The target was an antibiotic biosynthesis monooxygenase from Comamonadaceae.

Target (residues unprefixed): MSLESTIKKLALITGKPHGGQALREALQTLETKTRNEPGCQAFTFFQALSNPDAFALVETFSNQAALDLHMREPHTQAFFALQLVADVQVVGIVG

Starting antibody Fv (heavy chain H:, light chain L:, each numbered sequentially): VH: EVQLVESGGGLVQPGGSLRLSCAASGFTFSDYEMSWVRQAPGKGPEWVANILNDGSEIHYVDSVKGRFTISRDNAKNSLYLQMNSLRAEDTAVYYCARLQYMFSEDSYWGQGTLVTVSS VL: DIQMTQSPSSLSASVGDRVTVTCRASEFIFPGLNWYQQKPGKAPKVLIYAAKNLKSGVPSRFSGSGSGTDFTLTISSLQPEDFATYYCQQSFGPGFTFGQGTKLEIK

All structures and binding effects here were computed, and would need confirming by experiment.

## Design 1: H:L52N + H:M102Y

H:Leu52 rested against target Leu69, and H:Met102 in CDR-H3 against Met71. With both replaced, computed binding went up, and this became the running best. H:Asn52 made no steady contact, while H:Tyr102 reached both Met71 and Phe80. Covering more of that hydrophobic patch may have outweighed losing Leu69, though neither substitution was tested alone.

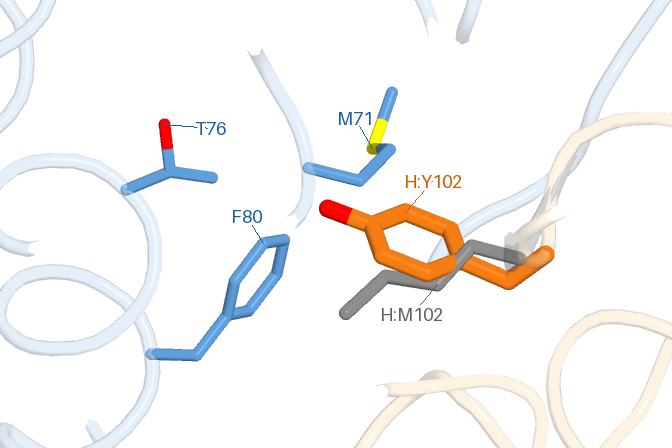
H:M102Y near Met71 and Phe80, with the old side chain gray, the new one orange and target residues blue. Each close-up shows one of several predicted models, with close polar atoms joined by dashes; the description keeps to bonds found in a majority of the models.

## Design 2: H:S104D + L:P31E

H:Ser104 had no regular partner, and L:Pro31 in CDR-L1 lay against Phe80. The modelled interaction got far weaker than the running best's. No reliable pose emerged, but an acid beside Phe80 and Asp87 could have suffered both from burial and from charge repulsion.

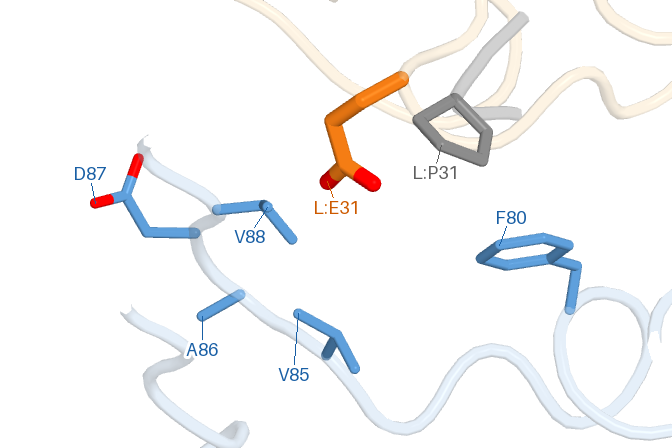
L:P31E beside target Phe80, Val85 and Asp87.

## Design 3: H:Y32S + L:N53Y

H:Tyr32 leaned on Gln64, while L:Asn53 in CDR-L2 hydrogen-bonded to the strand backbone at Val88 and Val90. The pair was computed to be strongly unfavorable. H:Ser32 lost Gln64, and L:Tyr53 bonded to the backbone of Val88 and Gln89. CDR-H3 also gave up some packing on Met71 and Phe80, suggesting that the size changes disturbed the wider fit.

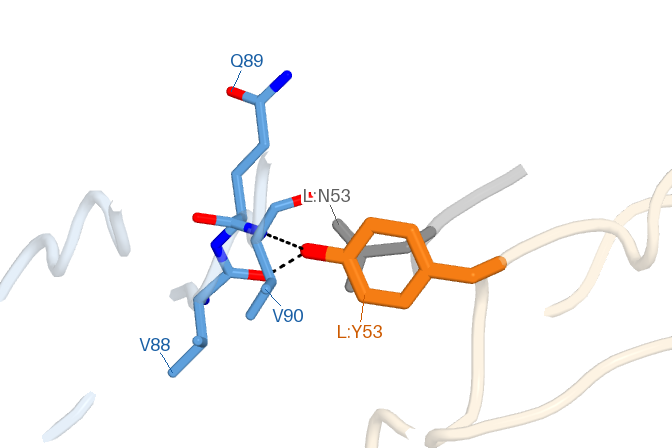
L:N53Y along target Val88, Gln89 and Val90.

## Design 4: H:N53V + H:Y102E

H:Asn53 touched Ala65, and H:Tyr102 spanned Met71 and Phe80. Computed binding went down. H:Val53 still met Ala65, but H:Glu102 kept only Met71. A carboxylate probably suited this nonpolar patch poorly, since it prefers to stay hydrated.

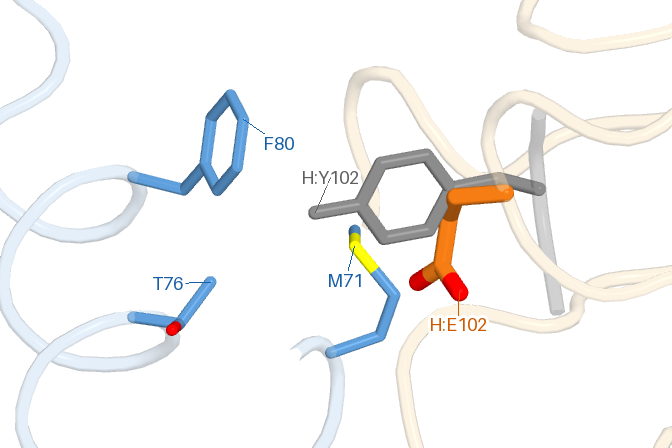
H:Y102E with target Met71, Thr76 and Phe80.

## Design 5: H:Y102L + L:N53F

H:Tyr102 covered Met71 and Phe80, and L:Asn53 held the Val88 and Val90 backbone. These substitutions were expected to hurt badly. The complex could not be placed with confidence. Phenylalanine cannot make an amide's hydrogen bonds, a plausible cause given that design 3 also put a ring there, although H:Leu102 may have contributed.

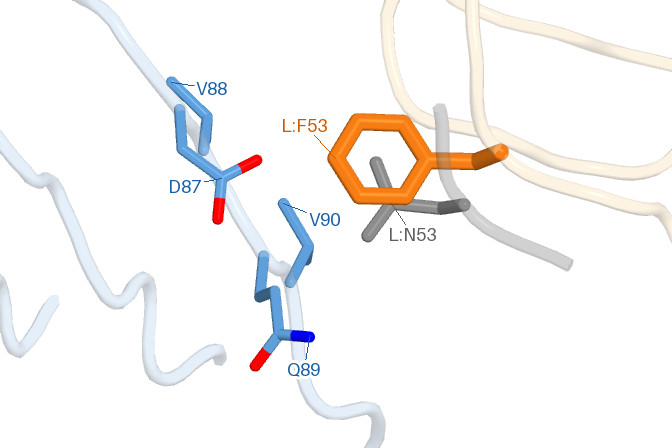
L:N53F beside target residues Asp87 to Val90.

## Design 6: H:Q100G + L:P31L

H:Gln100 packed against Gln64 and hydrogen-bonded to it, while L:Pro31 touched Phe80. The modelled interaction got stronger, and both substitutions were carried forward. H:Gly100 had no steady partner and L:Leu31 only grazed Asp87 and Val88, so any benefit was probably indirect. Glycine may have let CDR-H3 resettle: H:Tyr102 gained a hydrogen bond to the Met71 backbone and H:Phe103 reached Phe80, although the loop's bonds to Arg72 and Lys9 were lost.

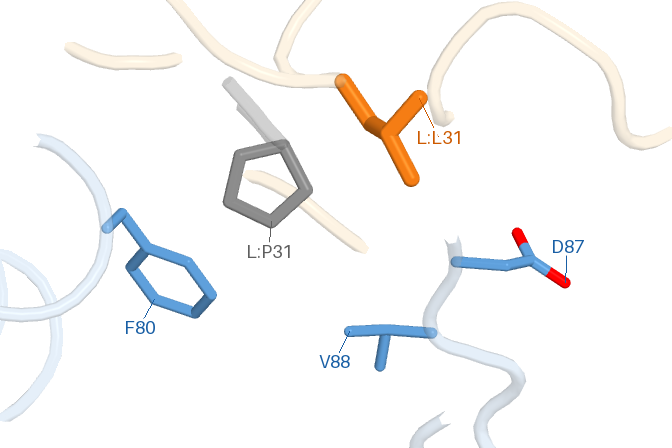
L:P31L with target Phe80, Asp87 and Val88.

## Design 7: H:E57Q + H:Y101H

H:Glu57 formed a salt bridge with Arg72, and H:Tyr101 lay across helix residues Asp68, Met71 and Arg72. Computed binding went down sharply, leaving no trustworthy pose. Removing a charge partner of Arg72 while shrinking the ring beside it may have loosened the hold on this helix.

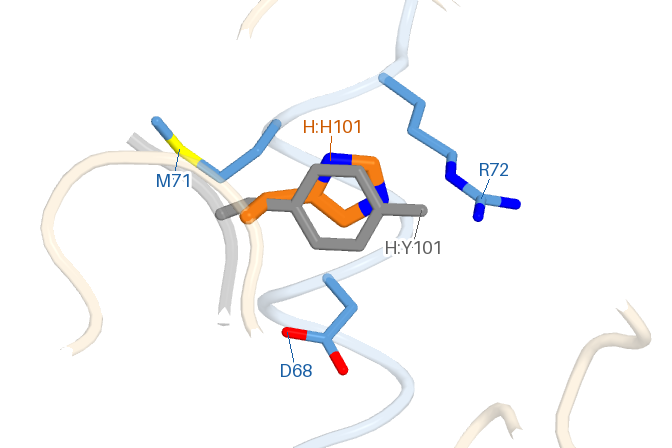
H:Y101H against target Asp68, Met71 and Arg72.

## Design 8: H:D31T + H:Y102M

H:Asp31 touched and hydrogen-bonded to Asn63, and shared a backbone bond with Ala65. H:Tyr102 covered Met71 and Phe80, bonding to Gln77 and the Met71 backbone. The combination was computed to be favorable and became the running best.

H:Thr31 kept the Asn63 packing and the Ala65 bond. The restored H:Met102 reached both Met71 and Phe80, so that span did not require a ring, and H:Tyr101 regained its bond to Arg72. Removing a negative charge near Glu4 may also have helped.

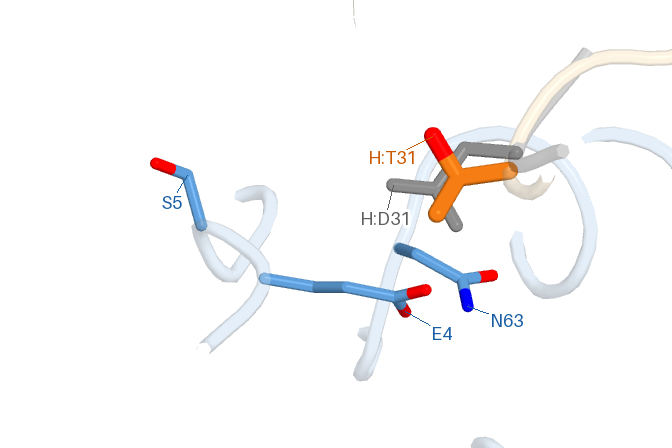
H:D31T near target Glu4, Ser5 and Asn63.

## Design 9: L:L31K + L:K52H

L:Leu31 brushed Asp87 and Val88, while L:Lys52 made a salt bridge with Asp87. Here the modelled interaction got weaker. L:Lys31 took over the bridge, and L:His52 scarcely reached Asp87. The charge seemed better supplied from its original position, or else the leucine was missed.

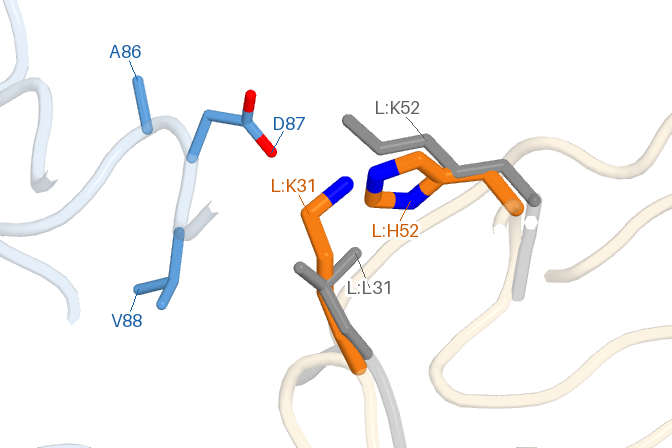
L:L31K + L:K52H around target Ala86, Asp87 and Val88.

## Design 10: H:Y101L + L:F28Q

H:Tyr101 covered Asp68, Met71 and Arg72 and hydrogen-bonded to the last, while L:Phe28 sat on Phe80 and Gln83. Computed binding was essentially unchanged, so the running best stood. H:Leu101 kept the packing without the hydrogen bond, and L:Gln28 left Phe80 but bonded to Gln83. Nonpolar bulk may have mattered more than the hydroxyl, though gains and losses elsewhere, including the lost H:Glu57 salt bridge, could have cancelled out.

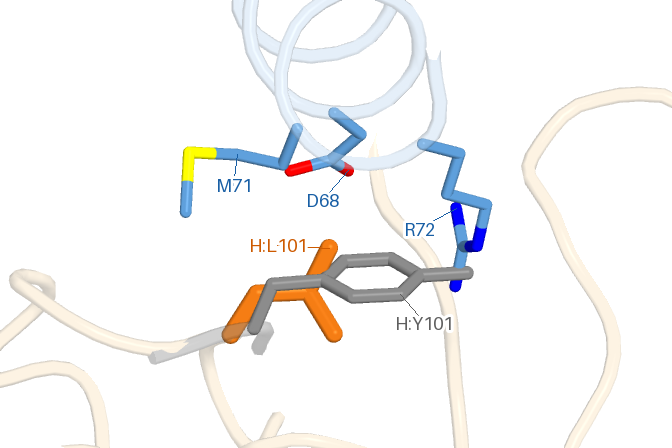
H:Y101L against target Asp68, Met71 and Arg72.

## Design 11: H:T28S + L:L31I

H:Thr28 had no lasting contact, and L:Leu31 lightly touched Asp87 and Val88. This conservative pair was expected to hurt a great deal. H:Ser28 remained unengaged, L:Ile31 grazed Val88, and packing was lost between L:Phe30 and Asp87 and between H:Glu33 and Asp68. These small changes did not explain so large a drop.

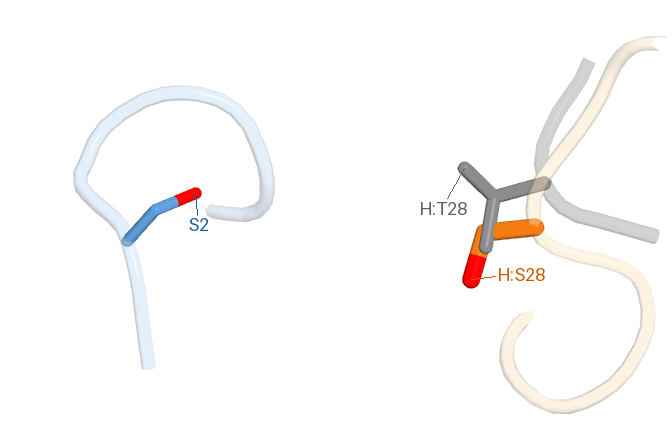
H:T28S near target Ser2.

## Design 12: L:F30I + L:L31F

L:Phe30 nestled among Phe80, Val85, Asp87 and Val88, with L:Leu31 skimming the last two. The modelled interaction got much weaker. The pose moved, L:Ile30 retained only Phe80, and L:Phe31 hardly met Val85 and Ala86. A ring at L:30 apparently linked helix and strand in a way that one next door could not.

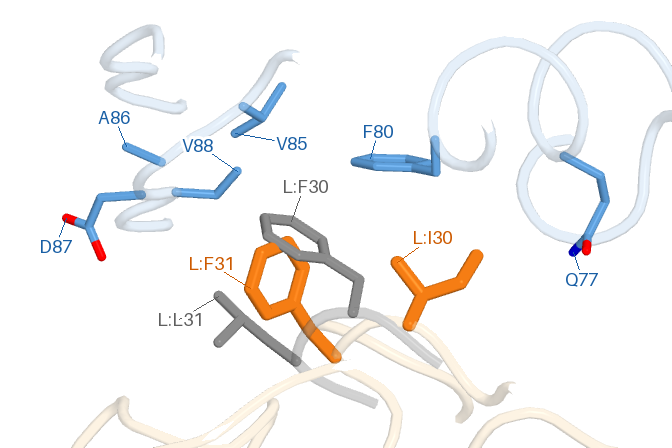
L:F30I + L:L31F among target Phe80, Val85, Ala86, Asp87 and Val88.

## Design 13: H:Y101S + L:F28H

H:Tyr101 lay over Asp68, Met71 and Arg72, and L:Phe28 over Phe80 and Gln83. Replacing them this way was computed to be highly unfavorable. H:Ser101 hydrogen-bonded to Asp68 but lost Arg72, and L:His28 kept only Gln83. The binder shifted, pulling H:Thr31 off Asn63 and Ala65. Since design 10 tolerated losing both rings, serine's lack of bulk was a likely cause.

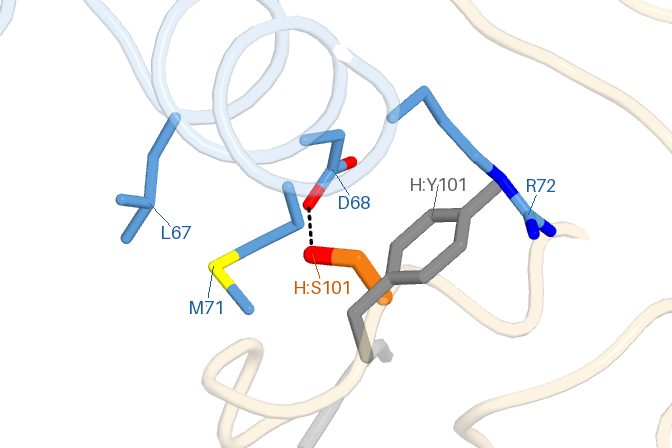
H:Y101S with target Asp68, Met71 and Arg72.

## Design 14: H:F103I + L:F30L

H:Phe103 contacted Met71, Val88 and Val90, while L:Phe30 contacted Phe80, Val85, Asp87 and Val88. Computed binding went down steeply, and no dependable structure resulted. Both replacements were still hydrophobic, suggesting that the reach or flat shape of one or both rings mattered.

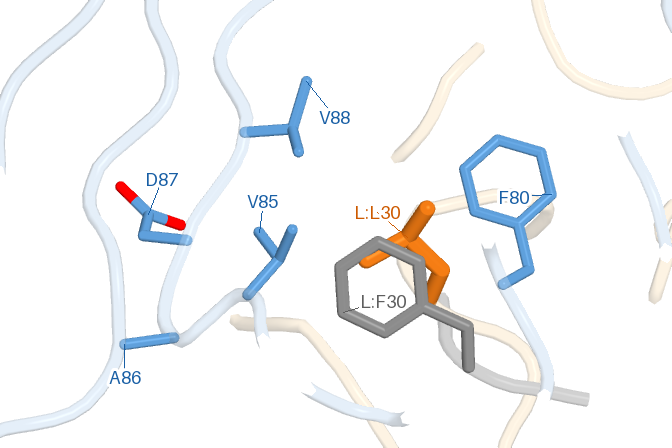
L:F30L near target Phe80, Val85, Asp87 and Val88.

## Design 15: L:K52H + L:F92T

L:Lys52 paired with Asp87, and L:Phe92 in CDR-L3 rested on Gln77 and Phe80. The change was expected to hurt. L:His52 offered a hydrogen bond in place of the salt bridge, and L:Thr92 made no stable contact. Either loss could have been responsible, though design 9 also declined with this histidine.

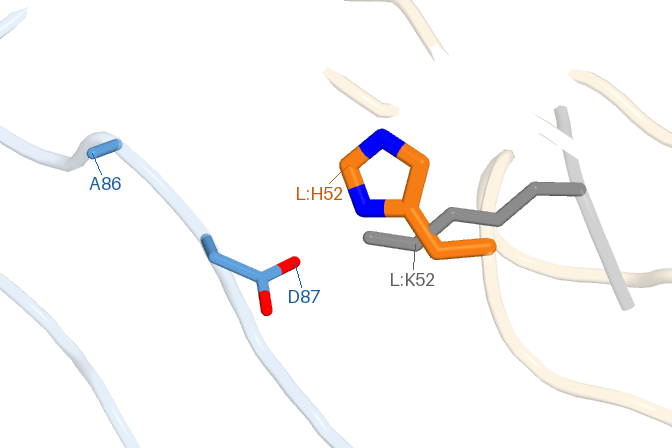
L:K52H beside target Ala86 and Asp87.

## Design 16: H:T31K + L:F30T

H:Thr31 held Asn63 and Ala65, while L:Phe30 stretched from Phe80 to Val85, Asp87 and Val88. Relative to the running best, the modelled interaction got weaker. In a displaced pose, H:Lys31 only skimmed Glu4, Asn63 and Ala65, and L:Thr30 kept just Phe80. As in design 12, the smaller side chain probably could not reach the strand.

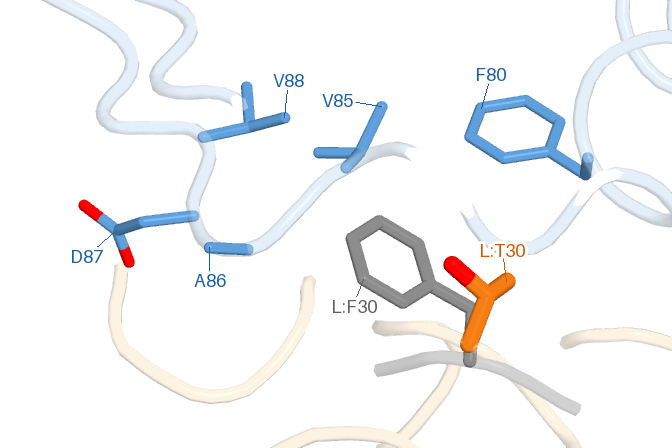
L:F30T near target Phe80, Val85, Asp87 and Val88.

## What the predictions favored

Design 8 was the overall best, carrying H:D31T + H:L52N + H:Q100G + L:P31L, with H:102 back at its starting methionine. Its computed binding was far stronger than the start's, and its interface was predicted with moderate confidence.

Final sequence: VH: EVQLVESGGGLVQPGGSLRLSCAASGFTFSTYEMSWVRQAPGKGPEWVANINNDGSEIHYVDSVKGRFTISRDNAKNSLYLQMNSLRAEDTAVYYCARLGYMFSEDSYWGQGTLVTVSS VL: DIQMTQSPSSLSASVGDRVTVTCRASEFIFLGLNWYQQKPGKAPKVLIYAAKNLKSGVPSRFSGSGSGTDFTLTISSLQPEDFATYYCQQSFGPGFTFGQGTKLEIK

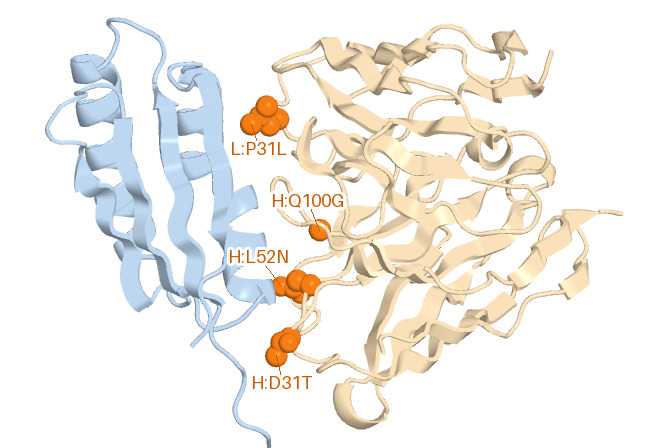
The final complex, with the target pale blue, the binder pale orange and side chains that differ from the start as orange spheres.

The predictions favored broad nonpolar coverage of target Met71, Phe80, Val85, Val88 and Val90. That meant phenylalanines at L:30, H:103 and L:92, with the evidence strongest for L:30, plus methionine or tyrosine at H:102 and tyrosine or leucine at H:101. Around this core, they favored H:Glu33 and H:Glu57 facing Arg72, L:Lys52 facing Asp87, L:Asn53 beside the strand backbone, and H:Thr31 and H:Tyr32 against Asn63 to Ala65.

Because substitutions came in pairs, individual preferences remained inferences. The predictions argued against smaller residues at L:30, serine at H:101, an acid at H:102, rings at L:53 and histidine at L:52. They also argued against treating L:Leu31 as expendable: it made little contact, yet every design that replaced it had weaker computed binding.